# Fitting an antibody to a sigma-70 region 4 domain

The target was an RNA polymerase sigma-70 region 4 domain-containing protein from Prevotella, possibly just one domain of it. Its largely helical site posed a mixed chemical problem: exposed aromatic and aliphatic side chains lay among acids, bases and amides. A binder had to cover the nonpolar patches without burying polar groups unpartnered. All structures and binding effects described here were computed, and none was measured.

Target sequence: MDDLSKELQDFLISMGKDEKRFGERLTGYTRQIINMLYSTDAQILEEYYGLFGQEPHRLDDLAHRYKVSPEIMQQGIEACLRKIAVSPEWQQIKPLTKLKAIRIK

Starting antibody Fv: VH: EVQLVESGGGLVQPGGSLRLSCAASGFTLSFYIMHWVRQAPGKGLEWVASIRGPLGFTYYADSVKGRFTISADTSKNTAYLQMNSLRAEDTAVYYCAREEFDYPSPNAFGYWGQGTLVTVSS VL: DIQMTQSPSSLSASVGDRVTITCRASQSIFSYPAWYQQKPGKAPKLLIYSTSNLASGVPSRFSGSRSGTDFTLTISSLQPEDFATYYCQQQYRDEFTFGQGTKVEIK

Computed backbone of the complex, before any changes:
């Protein structure tokens, strides 16, 4: 997996764990970018990373449900990450993913 | 080498049916997104249908929904387009094409067959 | 529905000329434009994918760019073998849309 795809994956993992950390604007942009994909690919990414109010699914469980090998499912997820990671649309919003929680409360 | 060979075109009356085949060689068809694209005589390209590799999901242009069905037979490494209720405006050369997975991941058709002509006429 | 308006519909140019073909999407969307070349009686050939990336074996005189909803194919120095029709294409979600084509004729 290339560095750009890995960077995007780390962001998606983080969003799945604590979506509220990122705010509604960045969450909305993330949804819009994922929706550029085929609708079925978007659904797989959302399920795998636990996005938008759902729990993450294990790779093996997704592969079983979609009736493919885990290797094929992994390759499909990586292709989707790569497609988003190199897009001008993602590169435009990527700086927003580096916002810090500045509030100390 | 990657090759796509369409077949099954011909002359058919309005309301008739045809089944097109796209025989693939040099790659495993079920790992790719396959497309049908048509071109009416003297006209531009029009996307018709897609089938997503091992998952089997299908997508159709509005102009053919309910009339055309894309499918694949992995044992024969072949994609199909079943065309029912054919109309004069379906007259075209029909190409099959493979979507590339090269990095960066393009929404682009890197390999095309040579096409098969479908003529819908009385 | 996303529509692609391609211009011009045809053009004539001399060998060595710089040629520019434009596709305009009907609205601002996230997309990955591609460009194809088609010669009479032949299948289309991929030239450009993801806005500006040259497909394998495509000469460097071809280039692609984007400004907003406008996508541009440029041939920096037209060659005799570049006589063809050119199509832009984009995908959004489950649908693909082609431009109507630009026929390039060599004087």
């Amino acid at each position: 997996m290339d560095d750009l795809s890995k960077e995007l994956q780390d962001f998606l993992i983080s969003m799945g764990k604590d979506e509220k950390r990122f705010g509604e604007r960045l969450t909305g942009y993330t949804r819009q970018i994922i929706n550029m994909l085929y609708s079925t690919d978007a659904q797989i990414l959302e399920e795998y990373y636990g996005l938008f109010g759902q729990e993450p699914h294990r790779l093996d469980d997704l592969a079983h449900r979609y009736k493919v090998s885990p290797e094929i499912m992994q390759q499909g997820i990586e292709a989707c990450l790569r497609k988003i990671a190199v897009s001008p649309e993602w590169q435009q919003i990527k700086p927003l993913t580096k916002l810090k929680a500045i509030r100390i409360k | 080498e990657v090759q796509l060979v369409e077949s099954g075109g011909g002359l058919v009356q309005p309301g008739g049916s045809l089944r097109l085949s796209c025989a693939a060689s040099g790659f495993t068809l079920s790992f790719y997104i396959m497309h049908w694209v048509r071109q009416a005589p003297g006209k531009g390209l029009e996307w018709v249908a897609s089938i997503r590799g091992p998952l089997g999901f299908t997508y159709y242009a509005d102009s053919v929904k309910g009339r055309f069905t894309i499918s694949a037979d992995t044992s024969k490494n072949t994609a199909y387009l079943q065309m029912n209720s054919l109309r004069a405006e379906d007259t075209a050369v029909y190409y099959c094409a493979r979507e590339e997975f090269d990095y960066p991941s393009p929404n682009a058709f890197g390999y095309w067959g040579q096409g098969t002509l479908v003529t819908v006429s009385s | 529905d996303i529509q692609m308006t391609q211009s011009p519909s045809s053009l004539s140019a001399s060998v060595g000329d710089r040629v520019t073909i434009t596709c305009r999407a009907s609205q601002s969307i996230f997309s990955y434009p591609a460009w194809y070349q088609q010669k009479p009686g032949k299948a289309p050939k991929l030239l450009i994918y993801s806005t500006s990336n040259l497909a394998s074996g495509v000469p460097s005189r071809f280039s692609g760019s984007r400004s907003g909803t406008d996508f541009t194919l440029t041939i920096s120095s037209l060659q005799p073998e570049d006589f063809a029709t050119y199509y832009c294409q984009q995908q959004y979600r489950d649908e693909f849309t082609f431009g109507q084509g630009t026929k390039v004729e060599i004087k």

Numbering runs sequentially along each chain. H: and L: mark the binder's heavy and light chains, and unprefixed residues belong to the target. Each design was built on and compared with the incumbent, the best design up to that point.

## Design 1: H:E100D/L:Q91N/L:Y92F

H:E100 in CDR-H3 had no steady target contact. In CDR-L3, L:Q91 grazed M36, L37, Y38 and K83, and L:Y92 grazed M36. The design was predicted to bind worse, and the starting antibody remained the incumbent. No reliable binding geometry emerged, and such faint original contacts did not explain the loss.

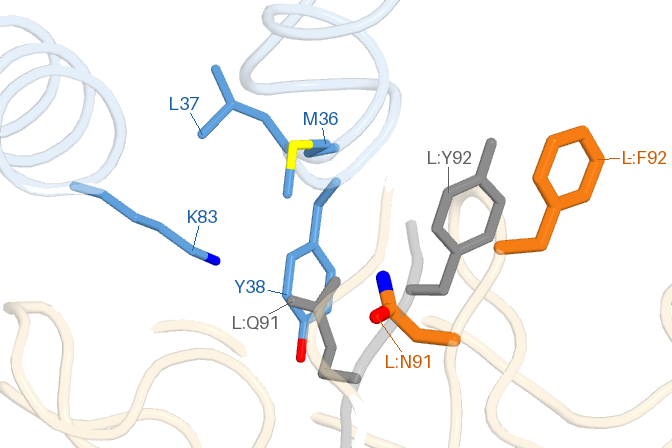
L:Q91N and L:Y92F near M36, Y38 and K83, with old side chains gray, new ones orange and target residues blue. Throughout, dashed lines are the polar contacts of just the one model drawn; some don't hold up in repeat predictions, and the text doesn't count them.

## Design 2: L:R93Y/L:D94L/L:F96L

In CDR-L3, L:R93 hydrogen-bonded to N35 and the M36 backbone, L:D94 hydrogen-bonded to S39, and L:F96 lay against Y38. Replacing them together was predicted to be severely damaging. The antibody could not be placed with confidence. Leucine cannot reproduce aspartate's side-chain hydrogen bonds, so lost polar pairing plausibly contributed.

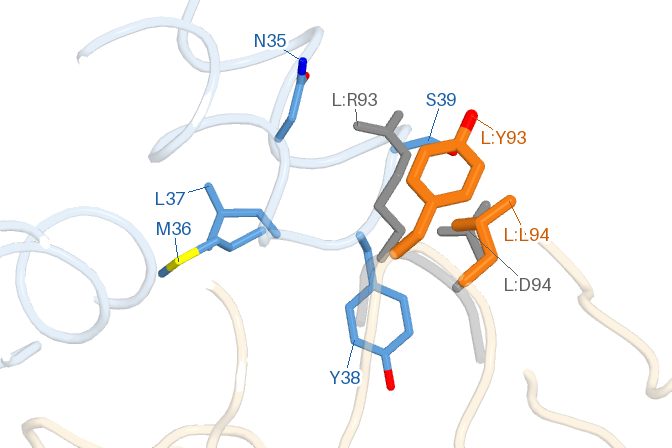
L:R93Y and L:D94L beside N35, M36 and S39, overlaid on the incumbent's pose.

## Design 3: H:R52K/L:R93N/L:D94Y

H:R52 in CDR-H2 formed a salt bridge with D41, while L:R93 and L:D94 bonded to N35, M36 and S39. Predicted binding weakened sharply, and the binding mode became uncertain. Lysine preserved the heavy-chain charge, so suspicion fell more on CDR-L3, whose new side chains differed greatly in reach.

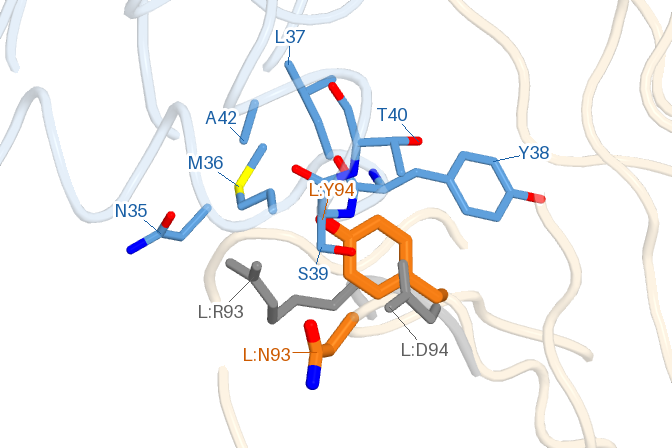
L:R93N and L:D94Y near N35, S39 and T40, superimposed on the incumbent's pose.

## Design 4: H:R52E/H:P54L/L:P33L

These mutations replaced the salt-bridge partner of D41, a CDR-H2 proline that brushed V68 and I72, and a CDR-L1 proline without steady target contact. The design was predicted to bind better and became the incumbent.

H:L54 settled against I72 and Q75, whereas L:L33 still made no steady contact. L:S31 and L:Y32 gained hydrogen bonds to E89, and L:Y92 reached N35. Hydrogen bonds from H:Y59 to T40 and from L:D94 to the S39 backbone disappeared. Since H:E52 put like charge near D41, leucine's added nonpolar contact or a reshaping of the loops may have outweighed an electrostatic cost.

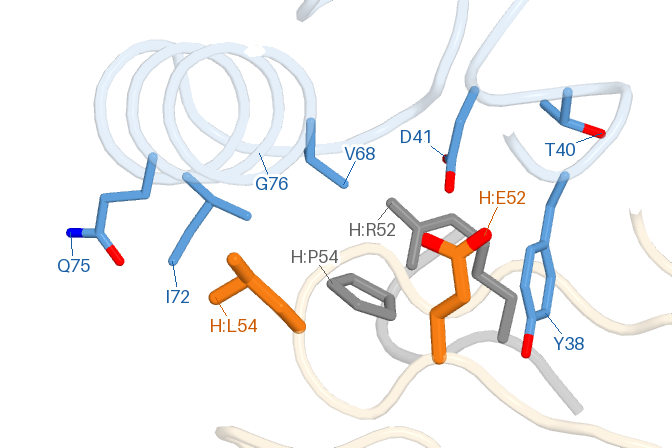
H:R52E and H:P54L among D41, V68, I72 and Q75.

## Design 5: H:I33V/H:F57R/L:Y92F

H:I33 in CDR-H1 touched Y38, and H:F57 in CDR-H2 covered T40, I44 and Y66. L:Y92 contacted N35 and M36 and hydrogen-bonded to the Q32 backbone. The combination was computed to be highly unfavorable and yielded no dependable complex. Arginine probably suited the largely nonpolar patch poorly, and valine offered Y38 less surface.

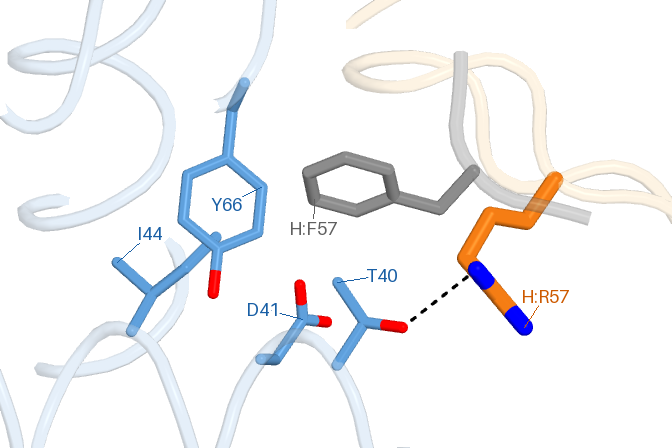
H:F57R beside T40, D41, I44 and Y66.

## Design 6: H:I33L/L:Y32F

H:I33 rested against Y38, while L:Y32 in CDR-L1 contacted M36 and hydrogen-bonded to E89. This conservative pair was predicted to destabilize the complex greatly, leaving its arrangement unresolved. Phenylalanine lacks the hydroxyl available to E89, and leucine branches differently from isoleucine, so either could have mattered.

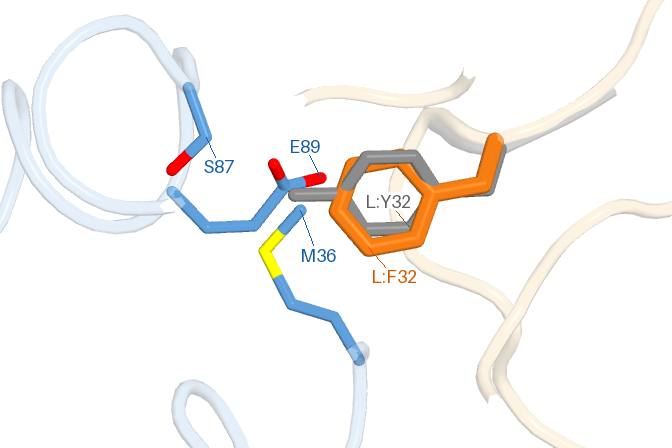
L:Y32F near M36, S87 and E89, laid onto the incumbent's pose.

## Design 7: H:Y103L/L:F30I/L:Y92T

H:Y103 in CDR-H3 touched V86, L:F30 in CDR-L1 touched Q32 and E89, and L:Y92 met Q32, N35 and M36. Exchanging these rings was predicted to weaken binding.

L:I30 kept its neighbors, but H:L103 only skimmed V86 and L:T92 lost steady contact. Although H:P104 reached P88, hydrogen bonds to E89 and the N35 backbone were lost. The smaller side chains at H:103 and L:92 probably left the surface less well covered.

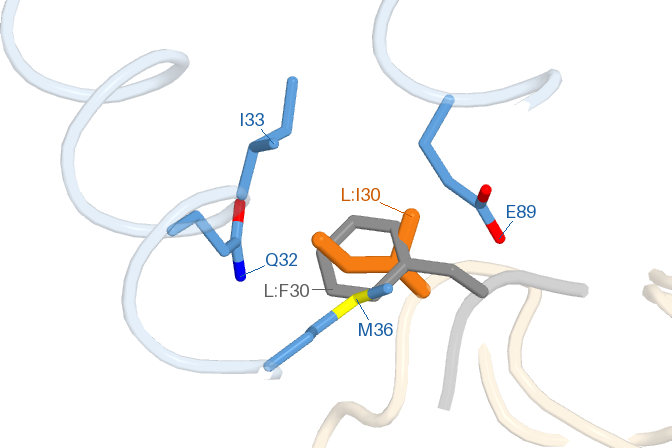
L:F30I beside Q32, M36 and E89.

## Design 8: H:E52P/H:P106F

H:E52 sat near the like-charged D41, and H:P106 in CDR-H3 lightly touched K83. The design was predicted to bind far worse, with no trustworthy placement. Moving proline into one loop and out of another may have distorted both, overwhelming any relief of charge repulsion.

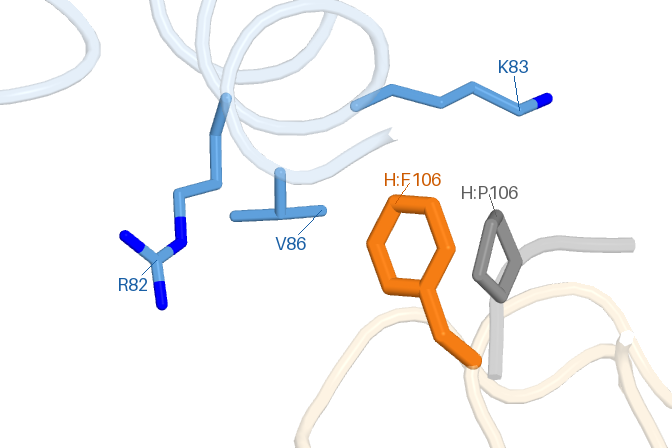
H:P106F near R82, K83 and V86, overlaid on the incumbent's pose.

## Design 9: H:S50D/H:F101Y

H:S50 in CDR-H2 lay at the edge of Y38, while H:F101 in CDR-H3 leaned on A79 and K83. A large loss of binding was predicted, and no clear orientation emerged. Both mutations added polarity, and burying a carboxylate beside Y38 could have been especially costly.

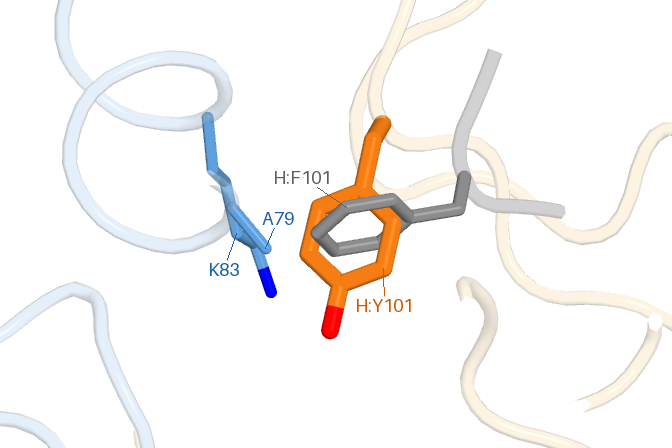
H:F101Y next to A79 and K83.

## Design 10: H:L55F/L:R93Y

H:L55 in CDR-H2 fitted against I72 and G76, and L:R93 engaged N35, M36 and S39. The aromatic replacements were predicted to be very damaging, and the complex was poorly defined. Phenylalanine may have crowded the helix, while tyrosine may have failed to reproduce arginine's bonding to N35.

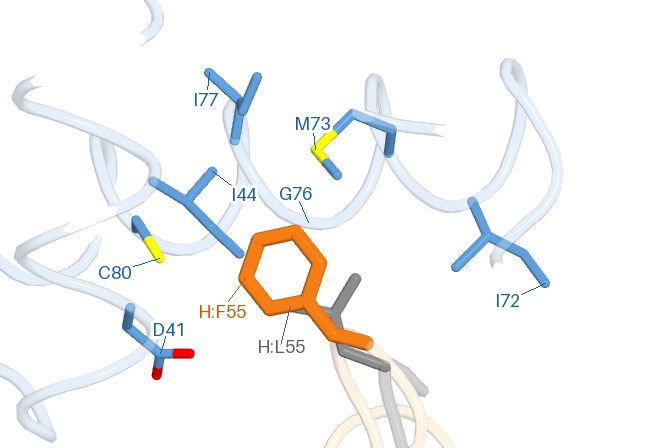
H:L55F among D41, I44, I72 and G76.

## Design 11: H:F57K/L:F30M

H:F57 spanned T40, I44 and Y66, and L:F30 lay against Q32 and E89. This pair was computed to be strongly unfavorable and gave no credible binding geometry. Like arginine before it, lysine replaced a flat ring with a flexible cation, a likely mismatch for that patch.

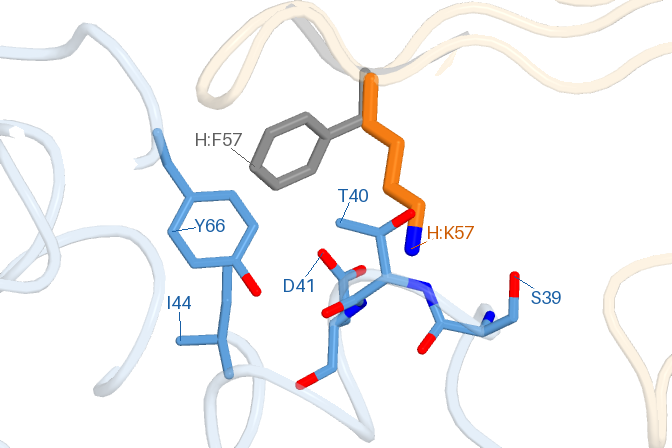
H:F57K near T40, I44 and Y66, superimposed on the incumbent's pose.

## Design 12: H:F57H/L:Y32Q/L:Y92F

The original rings covered T40, I44 and Y66 (H:F57), M36 and E89 (L:Y32), and N35 and M36 (L:Y92). The mutations were predicted to weaken binding drastically, leaving the antibody's position in doubt. Histidine and glutamine are smaller and more polar than the residues they replaced, so reduced nonpolar coverage was a plausible cause.

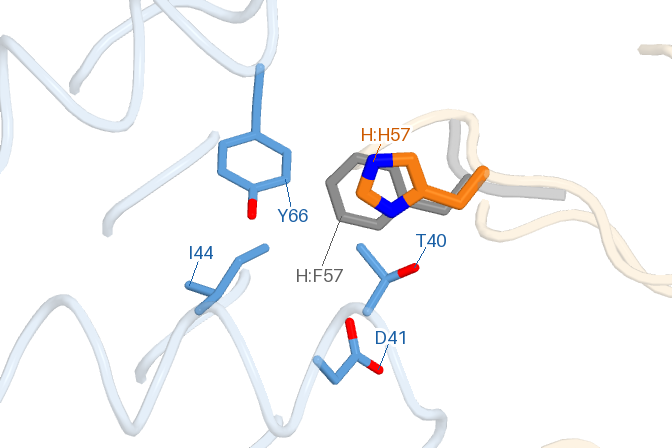
H:F57H beside T40, I44 and Y66.

## Design 13: H:H35Q/H:E99R

H:H35 in CDR-H1 grazed Y38. H:E99 in CDR-H3 hydrogen-bonded to that tyrosine and formed a salt bridge with K83. The design was predicted to bind much worse, and no convincing complex formed in the calculation. The charge reversal probably set a bulky cation against K83 and disturbed the surroundings of Y38.

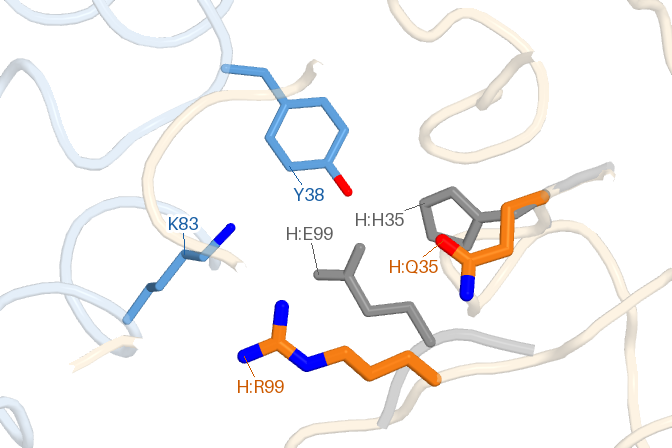
H:E99R and H:H35Q near Y38 and K83, laid onto the incumbent's pose.

## Design 14: H:F31N/L:F30G

H:F31 in CDR-H1 had no steady target contact, while L:F30 touched Q32 and E89. Removing both rings was predicted to be advantageous, and this design succeeded design 4 as the incumbent.

H:N31 likewise stayed clear, and L:G30 only brushed E89. L:R93 gained contact with L37 and L:D94 recovered its hydrogen bond to the S39 backbone, while H:F101 left A79 and K83. Glycine may have let CDR-L3 seat more closely, though neither mutation could be credited separately.

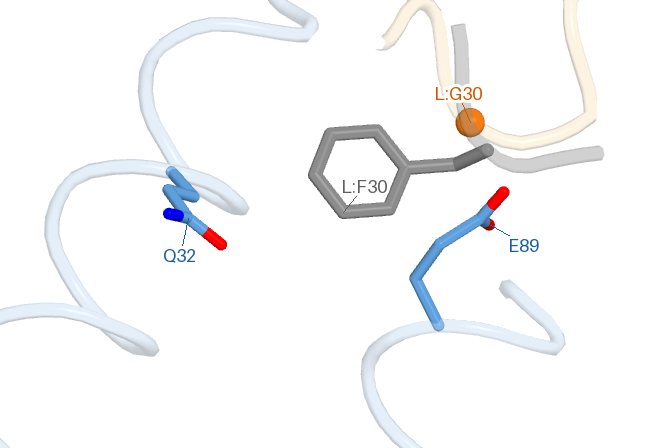
L:F30G beside Q32 and E89.

## Design 15: H:L55N/L:Y92F

H:L55 contacted I72 and G76, and L:Y92 contacted N35 and M36. The pair was predicted to stabilize the complex and was carried forward as the incumbent.

L:F92 retained both contacts without a hydroxyl. H:N55 only grazed D41, V68 and I72, while H:F57 extended onto V68 and L:R93 lost its packing against M36. Asparagine may have given CDR-H2 room to settle. L:Y92F had also appeared in designs 1, 5 and 12, whose losses may therefore have come from the accompanying mutations.

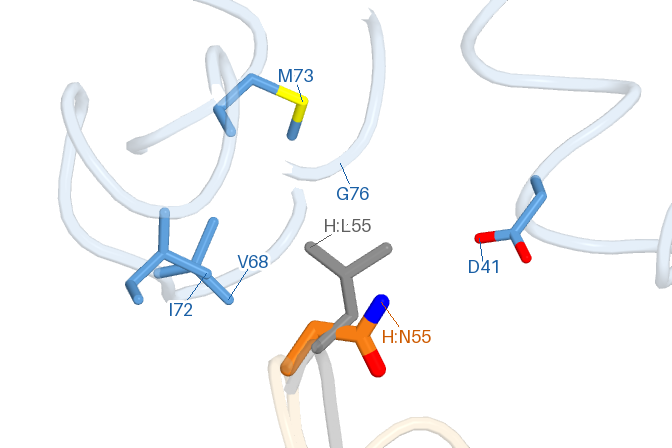
H:L55N near D41, V68 and I72.

## Design 16: L:D94Q/L:F96L

Both original CDR-L3 residues bordered Y38, and L:D94 also hydrogen-bonded to S39. Their replacement was predicted to destabilize the complex severely.

L:Q94 preserved the S39 bonds, but L:L96 scarcely reached Y38, although H:E99 gained contact there. L:R93 lost its hydrogen bond to the N35 side chain and its contact with S39, and H:Y103 left A79. Keeping the S39 bonds apparently could not offset a missing ring and a displaced arginine.

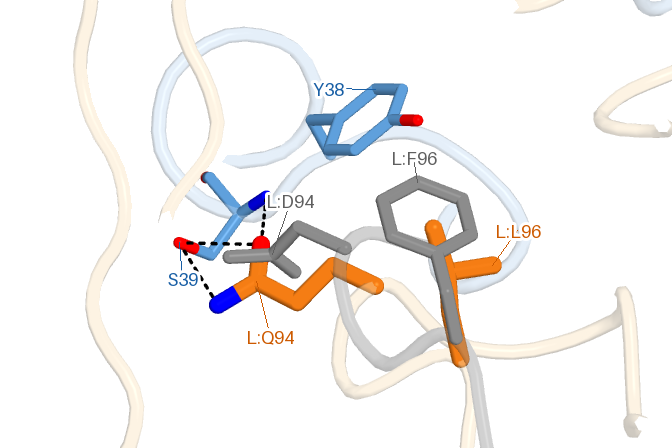
L:D94Q and L:F96L beside Y38 and S39.

## Design 17: H:Y59L/H:Y103V/L:R93H

H:Y59 in CDR-H2 covered Y38 and T40, H:Y103 touched A79, and L:R93 bonded to the side chain and backbone of N35. The design was computed to be far less favorable than the incumbent.

H:L59 retained only Y38, and H:V103 shifted to V86. L:H93 bonded to the N35 and L37 backbones but missed the N35 side chain. L:D94 moved from Y38 toward S39, and H:E99 regained its K83 salt bridge. The shorter side chains probably sacrificed more than that bridge restored.

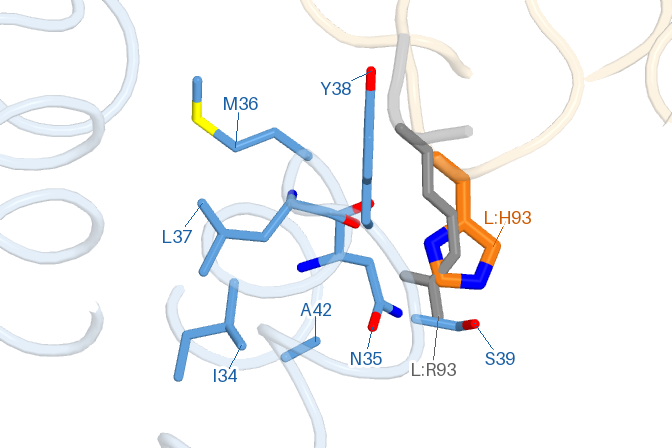
L:R93H near N35, L37 and S39.

## Design 18: H:L54F/L:R93G

H:L54 lay against I72 and Q75, while L:R93 bonded to N35 and touched S39. These mutations were predicted to weaken binding. H:F54 kept the same neighbors, whereas L:G93 made only a backbone hydrogen bond with M36. Losing arginine's side chain was the likelier cause.

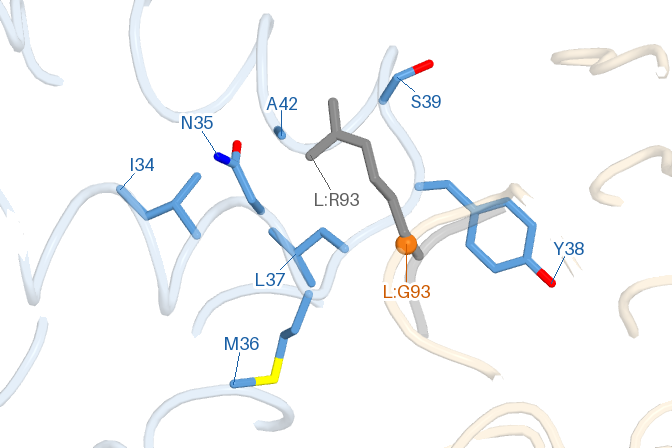
L:R93G beside N35, M36 and S39.

## The resulting antibody

Design 15 was the overall best, with a confidently modelled interface and far better predicted binding than the start. It carried H:F31N/H:R52E/H:P54L/H:L55N and L:F30G/L:P33L/L:Y92F.

Final sequence: VH: EVQLVESGGGLVQPGGSLRLSCAASGFTLSNYIMHWVRQAPGKGLEWVASIEGLNGFTYYADSVKGRFTISADTSKNTAYLQMNSLRAEDTAVYYCAREEFDYPSPNAFGYWGQGTLVTVSS VL: DIQMTQSPSSLSASVGDRVTITCRASQSIGSYLAWYQQKPGKAPKLLIYSTSNLASGVPSRFSGSRSGTDFTLTISSLQPEDFATYYCQQQFRDEFTFGQGTKVEIK

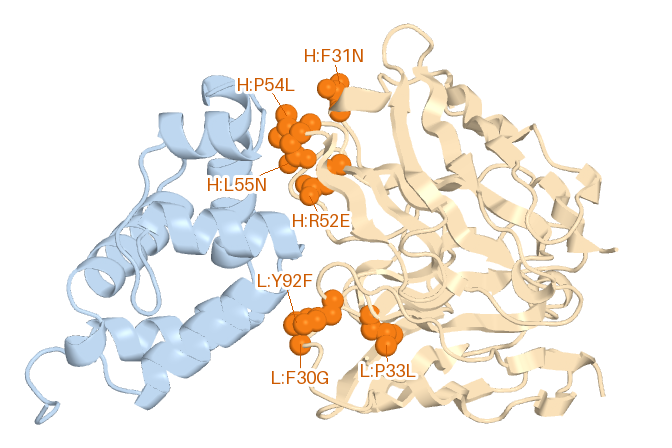
The final complex, with the target pale blue, the binder pale orange and side chains differing from the start as orange spheres.

## What this target wants

Because mutations always came in groups, these preferences are inferences. The predictions favored enclosing Y38 with a branched aliphatic at H:I33, rings at H:Y59 and L:F96, and a hydrogen-bonding amide at H:N107. The adjoining stretch favored polar partners, with the long L:R93 reaching N35 and the short, acidic L:D94 meeting S39.

Nonpolar coverage carried much of the rest: H:F57 over T40, I44, Y66 and V68, H:L54 against I72 and Q75, and the rings of L:Y32 and L:F92 on M36. H:Y103 and H:P104 extended the interface to A79, R82 and K83. Smaller residues were accommodated at L:30 and H:55, and the D41 salt bridge was dispensable.

The predictions argued against replacing L:R93, putting charged or polar residues at H:57, shrinking the rings around Y38, or introducing a cation at H:99 beside K83.